# Mutations in a minibinder against phosphoglycolate phosphatase

The target was phosphoglycolate phosphatase from Pseudomonadota.

Target sequence: MPIKHIAFDLDGTLIDSEHLMKYSWDKTTKELNINCGFNEYRKYIGLPFEIILEKLNLHKMNTEISEKYFESNAKNIELIHLNKGVQEILNFLDKYSITYSIVTSKPRSNTLEVLKYFNLPINFFVSSDDVKYGKPYPDSMKLIMDNFNIQEDDIIYVGDMMVDLSFAINSKVKFVHYVSGKGKIFNNNLIANYKSIDHLCDLKDFTQTKDS

Starting binder sequence: MEEDLIEILKEIVDIIEEAPKKSKSEKTRKLFAEIYDNIHRILQGDEDGFDELLEALLEMAKETDDEELREKFRKAGAKLAKAAKEMEEEEEQ

Predicted structure:
């Protein structure tokens, strides 16, 4: 069956934001005198920020850390760049009337800043603020399905982290793995069941269009 | 075997989606969250996720009034337990 919709992760899939995340994390932890380096934080990127802080035993300082970290992300957005093929794949999807969206663990305000900065034509997204339970829970995908009036079989989810595979399984949607270069840890047997791409235009092959 | 595990996990998700029509209790909602969490843990290779997922499936079977759903949870749990044992034996070689 032809797909009708592609849902994208943002960080690590549409954008490369690791340099900004490191800058903001190092700045925040230094200012708050927290002894927790970026390499520890990096292990959990993709999960909701609150959950990351719980895993790092920093949840008691959630408000202080969140305020400084996301303020720094907003002020230093020029440290982000688009991954290869973003504009080209979105133009292709528009041409063939395939809708698309973002599911992200990034807060709504920060997501809007990224979309505006890159002038990305994303009309619907689900941020961490929009659901009680973010990835890997399926709640965000249910919002996508309701908004576009589509079903699980109509959708491909594209992401770069193990939490994204879990999200796709829990959401009952197809998954395409984007290779972000972050040294993702997938079980070798599991990754054999899924296609990996390192250029977003390779998604054309999954759309069953005449030009793909 | 690994493809059998993924299909078992997908089967569990299918059963959960069927169950919400029958239950609205706080305990049932908490068990759904535990199931999603432990699916993620299993996919990450956290072996403790198997035991916790099995426990959640057994609790769901106890919580549902629908005999057909109860049987589905029990059968999925049995498949999961078998897959976990087979994977444990392969790693000890």
């Amino acid at each position: 069956m032809p797909i009708k919709h592609i849902a994208f992760d943002l960080d690590g899939t549409l954008i490369d934001s690791e340099h900004l995340m490191k800058y903001s994390w190092d700045k925040t932890t230094k200012e708050l005198n927290i002894n927790c380096g970026f390499n520890e934080y990096r292990k959990y990127i993709g999960l909701p920020f609150e959950i990351i802080l719980e895993k790092l035993n920093l949840h008691k300082m959630n408000t202080e850390i969140s305020e400084k970290y996301f303020e720094s992300n907003a002020k230093n957005i020029e440290l982000i760049h688009l991954n290869k093929g973003v504009q080209e794949i979105l133009n292709f999807l528009d041409k063939y009337s395939i809708t698309y969206s973002i599911v992200t663990s990034k807060p709504r305000s920060n997501t809007l800043e990224v979309l505006k900065y890159f002038n990305l034509p994303i009309n619907f997204f689900v941020s961490s603020d929009d659901v009680k339970y973010g990835k890997p829970y399926p709640d965000s995908m249910k919002l996508i399905m309701d908004n576009f009036n589509i079903q699980e079989d109509d959708i491909i989810y594209v992401g770069d982290m193990m939490v994204d595979l879990s999200f796709a399984i829990n959401s009952k949607v197809k998954f395409v793995h984007y290779v972000s270069g972050k040294g993702k840890i997938f079980n070798n047997n599991l990754i054999a069941n899924y296609k990996s791409i390192d250029h977003l235009c390779d998604l054309k092959d999954f759309t069953q269009t005449k030009d793909s | 075997m690994e493809e059998d595990l993924i299909e078992i996990l997908k089967e569990i998700v299918d059963i959960i989606e069927e169950a919400p029509k029958k239950s609205k209790s706080e305990k049932t909602r908490k068990l759904f969250a535990e199931i999603y969490d432990n699916i993620h843990r299993i996919l990450q290779g956290d072996e403790d996720g198997f035991d916790e997922l099995l426990e959640a499936l057994l609790e769901m079977a106890k919580e549902t009034d629908d005999e057909e759903l109860r049987e589905k949870f029990r059968k999925a749990g049995a498949k999961l337990a078998k897959a976990a044992k087979e994977m444990e034996e392969e790693e000890e070689q």

None of these binders was made or assayed; all structures and effects on binding are computed predictions.

## Design 1: Ile6His/Asp37Phe/His40Ile

With Ile6His/Asp37Phe/His40Ile, the complex was predicted to be far less stable than with the starting binder, which remained the working design. Originally, Ile6 in helix 1 lay against the target's Leu190 and Tyr194, while Asp37 and His40 in helix 2 hydrogen-bonded to its Tyr137 and Ser166, respectively. Neither replacement in helix 2 could make those side-chain bonds, but the mutant could not be placed reliably, leaving the cause unresolved.

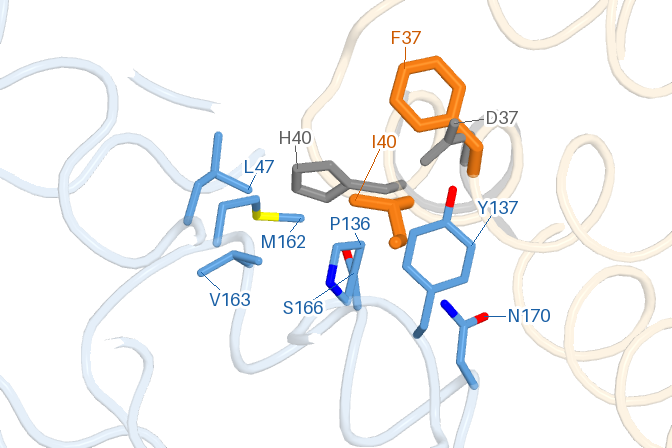
His40Ile and Asp37Phe overlaid on the earlier pose near target Pro136, Tyr137 and Ser166, with old side chains gray, new ones orange and target residues blue. Dashes in these pictures mark polar contacts in a single prediction; the text counts only contacts that most of the models share.

## Design 2: Lys24Pro

The model indicated that Lys24Pro greatly weakened the interface, and it was discarded. Lys24 sat in a binder loop without steady target contact, so no lost interaction explained why the mutant's pose became uncertain. Proline restricts the backbone and may have disturbed the loop.

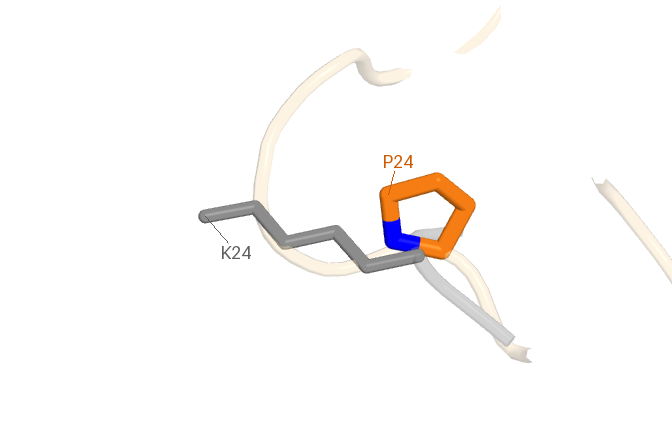
Lys24Pro overlaid on the earlier pose, with no target residue near enough to draw.

## Design 3: Glu3Ala/Ala33Arg

The Glu3Ala/Ala33Arg mutations greatly boosted predicted affinity, and this became the working design. In helix 2, Ala33 had reached only the target's Tyr137, whereas arginine also met Tyr133. Its long, flat-ended cation is well suited to aromatic rings, a plausible source of the gain. However, Ala3 in helix 1 also grazed the target's Asn193, where glutamate had made no lasting contact, so neither mutation could be credited alone.

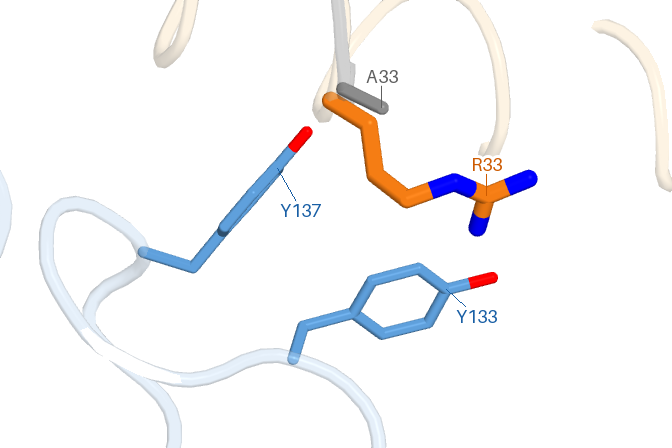
Ala33Arg beside target Tyr133 and Tyr137.

## Design 4: Glu2Lys/Arg33Gln/Leu43Phe

With Glu2Lys/Arg33Gln/Leu43Phe, the modelled binder gripped the target far worse than the working design and was dropped. In helix 1, Lys2 kept glutamate's contact with target Asn189 but lost Leu190. Gln33 still met both tyrosines, though without a positive charge. In helix 2, Leu43 had nestled among the target's Met162, Ser166, Ile169 and Leu190, and phenylalanine added Leu165. The lost cation or crowding by the ring may have been responsible.

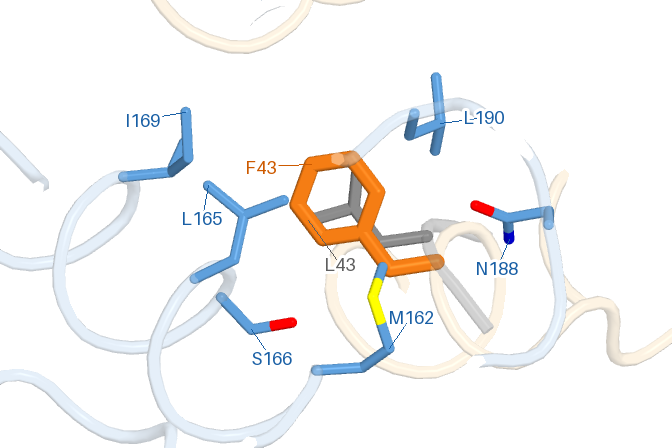
Leu43Phe among target Met162, Leu165, Ser166, Ile169 and Leu190.

## Design 5: Glu2Asp/Ile6Val/Asp37Asn

Per the model, binding after Glu2Asp/Ile6Val/Asp37Asn moved neither up nor down, and the working design was kept. Asp2 gained a hydrogen bond to target Asn189, while the smaller Val6 only brushed Ile169, Leu190 and Tyr194. Asn37 lost aspartate's hydrogen bond to target Tyr137. These changes were either minor or offset one another.

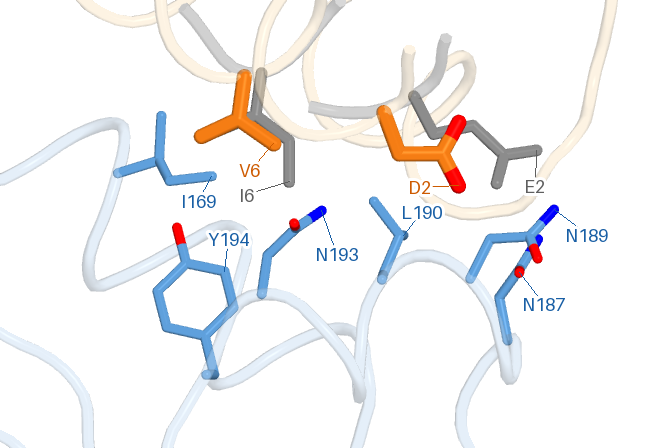
Glu2Asp and Ile6Val near target Asn189, Leu190 and Tyr194.

## Design 6: Val13Ile/Leu43Met

With Val13Ile/Leu43Met, the binder appeared in the prediction to bind less tightly, and the pair was not retained. Ile13 in helix 1 preserved valine's contacts with target Asn170 and Lys172. Met43 reached target Leu165 but left Ser166. The flexible methionine may have fitted less well than branched leucine, although extra bulk at binder position 13 could also have mattered.

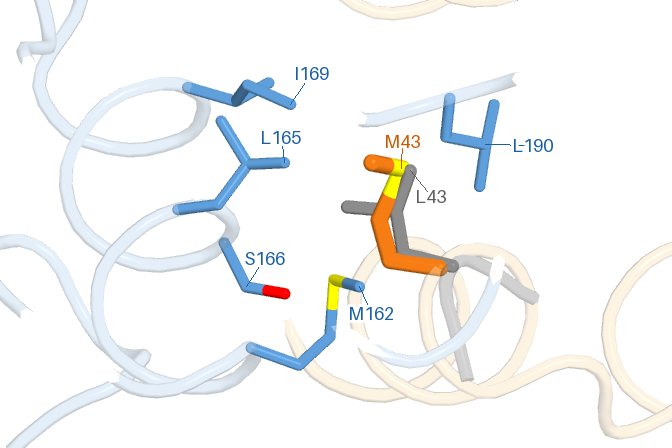
Leu43Met among target Met162, Leu165, Ser166, Ile169 and Leu190.

## Design 7: Lys10Arg/Asp37Glu

With Lys10Arg/Asp37Glu, the complex was expected to be about as stable as before, and the working design stood. Lys10 in helix 1 had only skimmed target Ile169 and Tyr194, whereas arginine hydrogen-bonded to Tyr194. The longer Glu37 lost the hydrogen bond to target Tyr137. As in design 5, one polar contact was traded for another without net benefit.

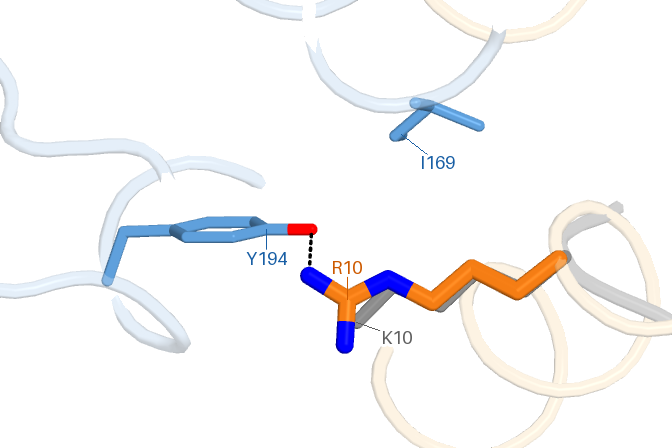
Lys10Arg beside target Ile169 and Tyr194.

## Design 8: Val13Ser/Arg33Tyr

The model indicated that Val13Ser/Arg33Tyr severely weakened the interface, and both were discarded. Ser13 exchanged valine's packing against target Asn170 and Lys172 for a hydrogen bond to the Ile169 backbone. Tyr33 kept both target tyrosines and hydrogen-bonded to Asp139. Elsewhere, the binder's Asp14 settled against Lys172 and its Asp37 lost the bond to Tyr137. The new hydrogen bonds probably could not replace valine's nonpolar surface, arginine's charge, or both.

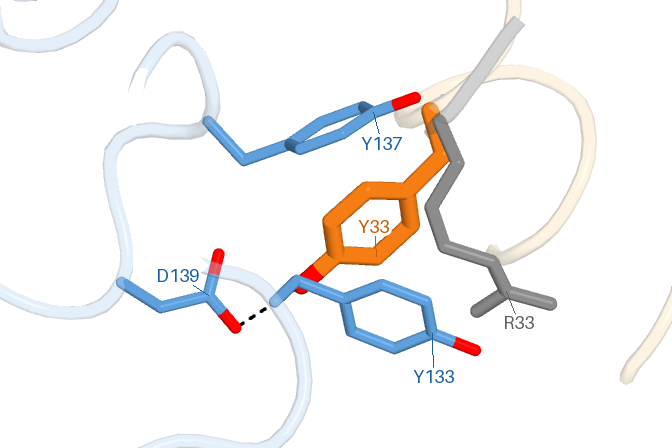
Arg33Tyr beside target Tyr133, Tyr137 and Asp139.

## Design 9: Leu43Phe/Gln44Glu

The Leu43Phe/Gln44Glu mutations compromised predicted affinity and were dropped. Phe43 again added target Leu165, and its backbone hydrogen-bonded to Asn188. Next to it in helix 2, Glu44 lost glutamine's light contact with target Met162, and the binder's Glu17 no longer rested against Lys172. Phenylalanine's wider reach again brought no net gain, though a charge near the nonpolar Met162 may also have hurt.

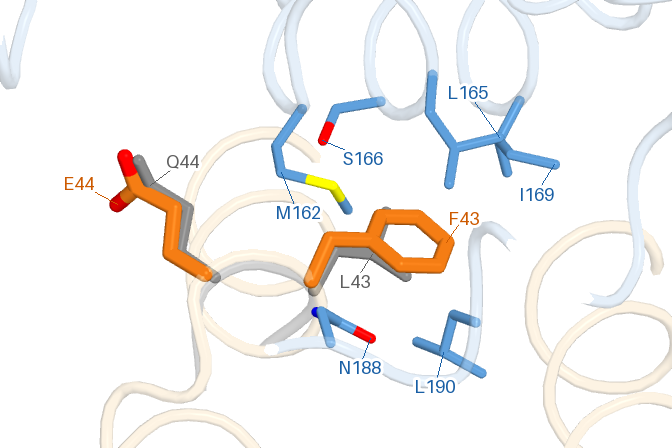
Leu43Phe and Gln44Glu near target Met162, Leu165 and Asn188.

## Design 10: Glu17Arg/Leu43Arg

With Glu17Arg/Leu43Arg, the modelled binder gripped the target far worse and was set aside. In helix 1, Arg17 replaced glutamate's salt bridge to target Lys142 with one to Glu152 and hydrogen-bonded to the Asn170 backbone. Arg43 left target Met162 and bonded to Asn170 and the Ser166 backbone. The pose shifted: the binder's Glu26 paired with Lys132, but its Val13 and Asp37 lost Lys172 and Tyr137, respectively. Placing a charge in leucine's largely nonpolar site was a likely cause.

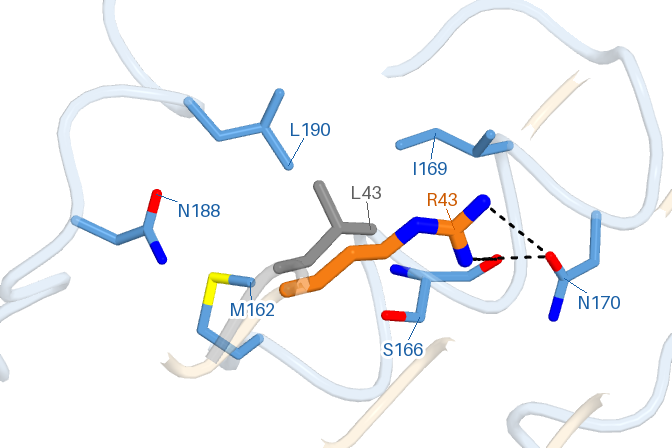
Leu43Arg among target Ser166, Ile169, Asn170 and Leu190.

## Design 11: Glu2Lys/Asp14Ser

Per the model, Glu2Lys/Asp14Ser left binding essentially level, and the working design was unchanged. Lys2 retained target Asn189 and Leu190. In helix 1, Ser14 gave up aspartate's salt bridge to target Lys172, and the binder's Glu17 also lost contact with that lysine. The salt bridge thus seemed dispensable, and Glu2Lys became a less likely explanation for design 4.

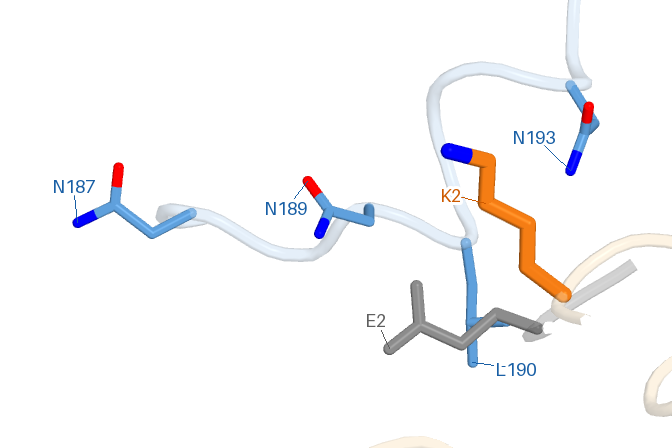
Glu2Lys near target Asn187, Asn189, Leu190 and Asn193.

## Design 12: Glu17Tyr

With Glu17Tyr, the binder was predicted to bind more tightly, and it became the working design. Tyrosine gave up the salt bridge to target Lys142, stayed against Lys172 and hydrogen-bonded to the Asn170 backbone. The binder's Ile6 also gained contact with Asn193. A rigid ring along the lysine's hydrocarbon chain, anchored by a hydrogen bond, was probably worth more than the ion pair. Arg17 had made a similar bond, but its effect could not be separated from that of Leu43Arg.

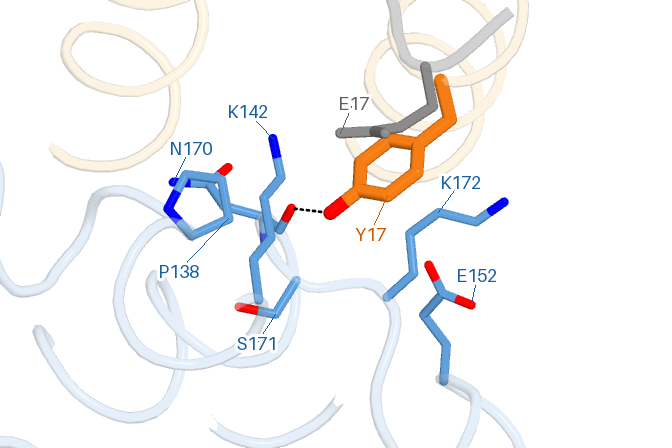
Glu17Tyr beside target Lys142, Asn170 and Lys172.

## Design 13: Asp37Trp/Ala56Val

With Asp37Trp/Ala56Val, the predicted complex was far less stable than that of the new working design, and the pair was discarded. Asp37 had by then only grazed target Tyr137, and Ala56 in helix 3 had no steady target contact. The mutant had no reliable pose, so contacts could not explain the loss. Valine, which favors helices less than alanine, may have strained the fold.

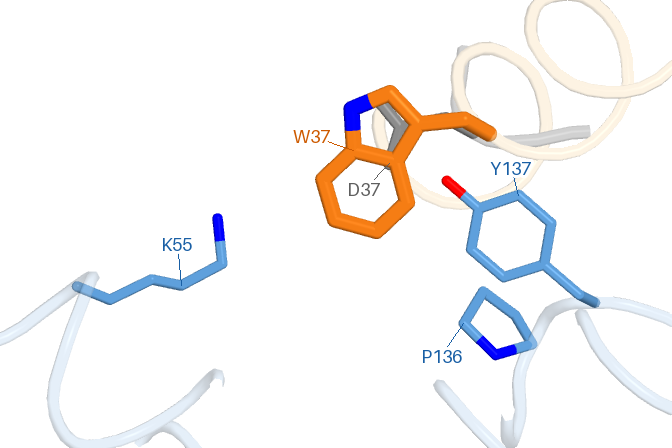
Asp37Trp overlaid on the earlier pose near target Lys55, Pro136 and Tyr137.

## Design 14: Ile6Leu/Asp37Trp/Lys72Arg

The model indicated that Ile6Leu/Asp37Trp/Lys72Arg greatly weakened the interface, and none was kept. The binder shifted, with Trp37 lying on target Leu47 and Met161 instead of near Tyr137. Leu6 lost isoleucine's contact with target Asn193 and only brushed Leu190, while the binder's Glu2 left Asn189. Position 72 in helix 4 remained off the interface. A loosened hold by helix 1 may have contributed.

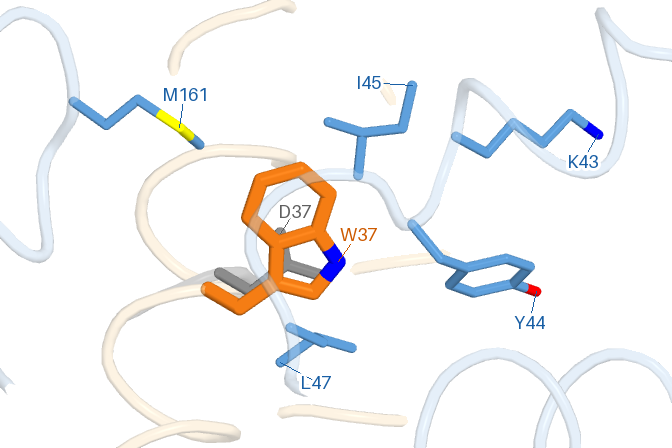
Asp37Trp near target Leu47 and Met161, with the old binder overlaid on the new pose.

## Design 15: Thr28Val/Asp37Trp/Glu59Ala

The Thr28Val/Asp37Trp/Glu59Ala mutations severely compromised predicted affinity and were dropped. Neither Thr28 in helix 2 nor Glu59 in helix 3 had touched the target steadily, and the mutant could not be positioned with confidence. Contacts therefore did not distinguish an effect of tryptophan from a disturbance within the binder.

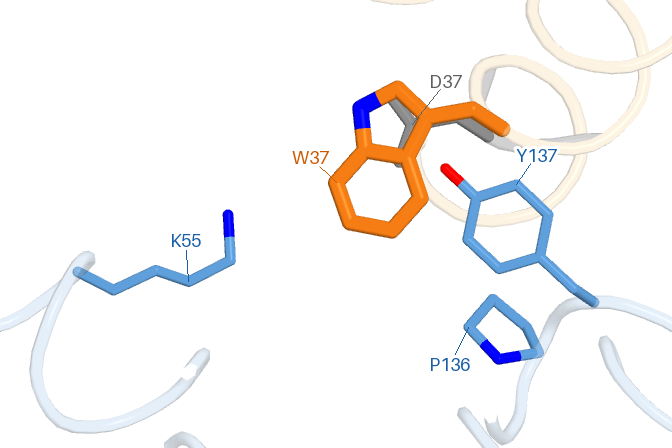
Asp37Trp overlaid on the earlier pose beside target Lys55, Pro136 and Tyr137.

## Design 16: Glu2Trp/Leu43Trp

With Glu2Trp/Leu43Trp, the modelled binder gripped the target far worse, and the working design stood. Trp2 reached target Asn187 but lost glutamate's hydrogen bond to Asn189. Trp43 kept leucine's partners, yet the binder's Lys10, Tyr36 and His40 lost interactions with Ile169, Asn170 and Met162, respectively. This suggested that a bulky ring had propped the surfaces apart.

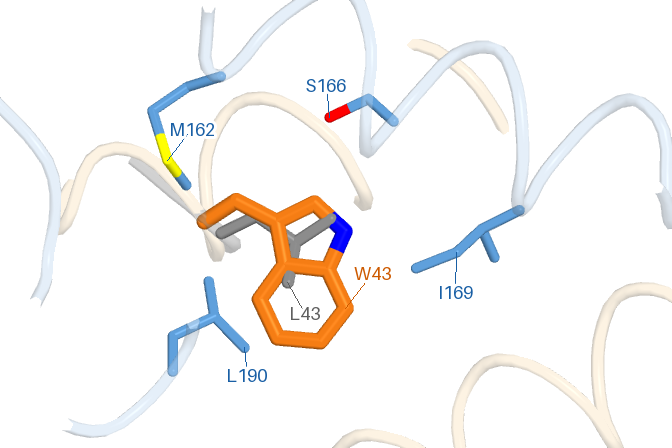
Leu43Trp among target Met162, Ser166, Ile169 and Leu190.

## Design 17: Asp37Trp/Gln44Met/Thr64Ala

Per the model, binding after Asp37Trp/Gln44Met/Thr64Ala moved upward, and this became the working design. Where aspartate had only skimmed Tyr137, Trp37 lay against target Leu47, Lys55, Pro136 and Tyr137. Met44 kept glutamine's contact with target Met162 using a less polar side chain, although the binder's His40 lost that contact. Loop position 64 stayed off the interface. Added nonpolar burial plausibly helped, but tryptophan had also featured in designs 13–15, so any benefit from it appeared to depend on the accompanying mutations.

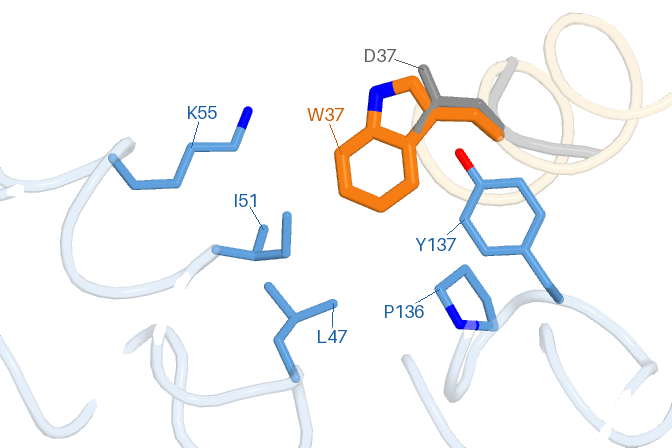
Asp37Trp among target Leu47, Ile51, Lys55, Pro136 and Tyr137.

## Design 18: Pro20Ala/Arg41Glu/Lys72Arg

With Pro20Ala/Arg41Glu/Lys72Arg, the binder appeared in the model to bind about as tightly, and the mutations were not adopted. These positions, in a loop, helix 2 and helix 4, had no steady target contact before or after. The binder's Trp37 and Leu43 lost Lys55 and Ile169, respectively, at no evident cost. Lys72Arg was thus an unlikely cause of the loss in design 14.

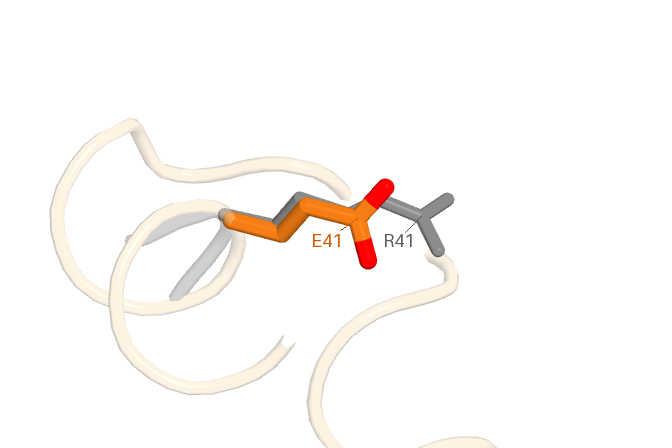
Arg41Glu, with no target residue near enough to draw.

## Final design and interface preferences

Design 17 was the best overall, carrying Glu3Ala/Glu17Tyr/Ala33Arg/Asp37Trp/Gln44Met/Thr64Ala. It was predicted to bind far better than the starting binder, with a confidently modelled interface.

Final binder sequence: MEADLIEILKEIVDIIYEAPKKSKSEKTRKLFREIYWNIHRILMGDEDGFDELLEALLEMAKEADDEELREKFRKAGAKLAKAAKEMEEEEEQ

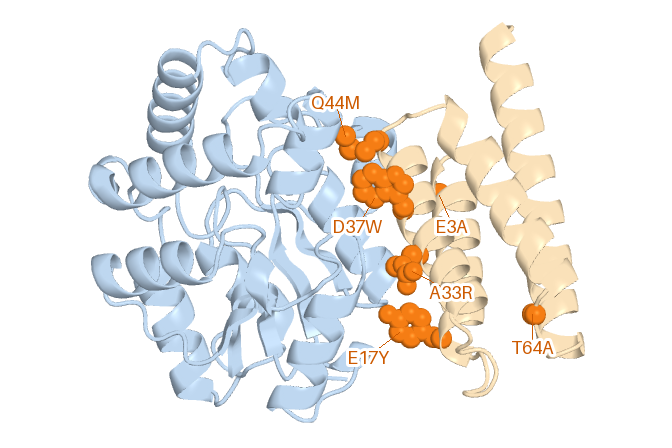
The final complex, with the target pale blue, the binder pale orange and side chains differing from the start shown as orange spheres.

Binder helices 1 and 2 carried the interface. In helix 1, the predictions favored tyrosine at position 17 against target Asn170 and Lys172, the only gain traced to a single mutation. They also supported compact nonpolar residues at positions 6 and 13, facing target Leu190 and Asn170/Lys172, respectively. Positions 2, 10 and 14 tolerated polar substitutions.

In helix 2, the predictions favored arginine at position 33 against target Tyr133 and Tyr137, and leucine at 43 beside Ser166, Ile169 and Leu190. Tryptophan at 37 was favored only in combination with Met44, which faced target Met162, and Ala64. The binder's Tyr36, never mutated, covered Tyr137, Pro138 and Asn170, while its His40 retained packing and a hydrogen bond to Ser166.

The predictions argued against proline at binder position 24 and, although these mutations were never isolated, against replacing Val13, Arg33, His40 or Leu43, especially with a bulky or charged residue at 43. Overall, they favored close-fitting side chains on the target's aromatic and nonpolar surfaces over simply adding hydrogen bonds or salt bridges.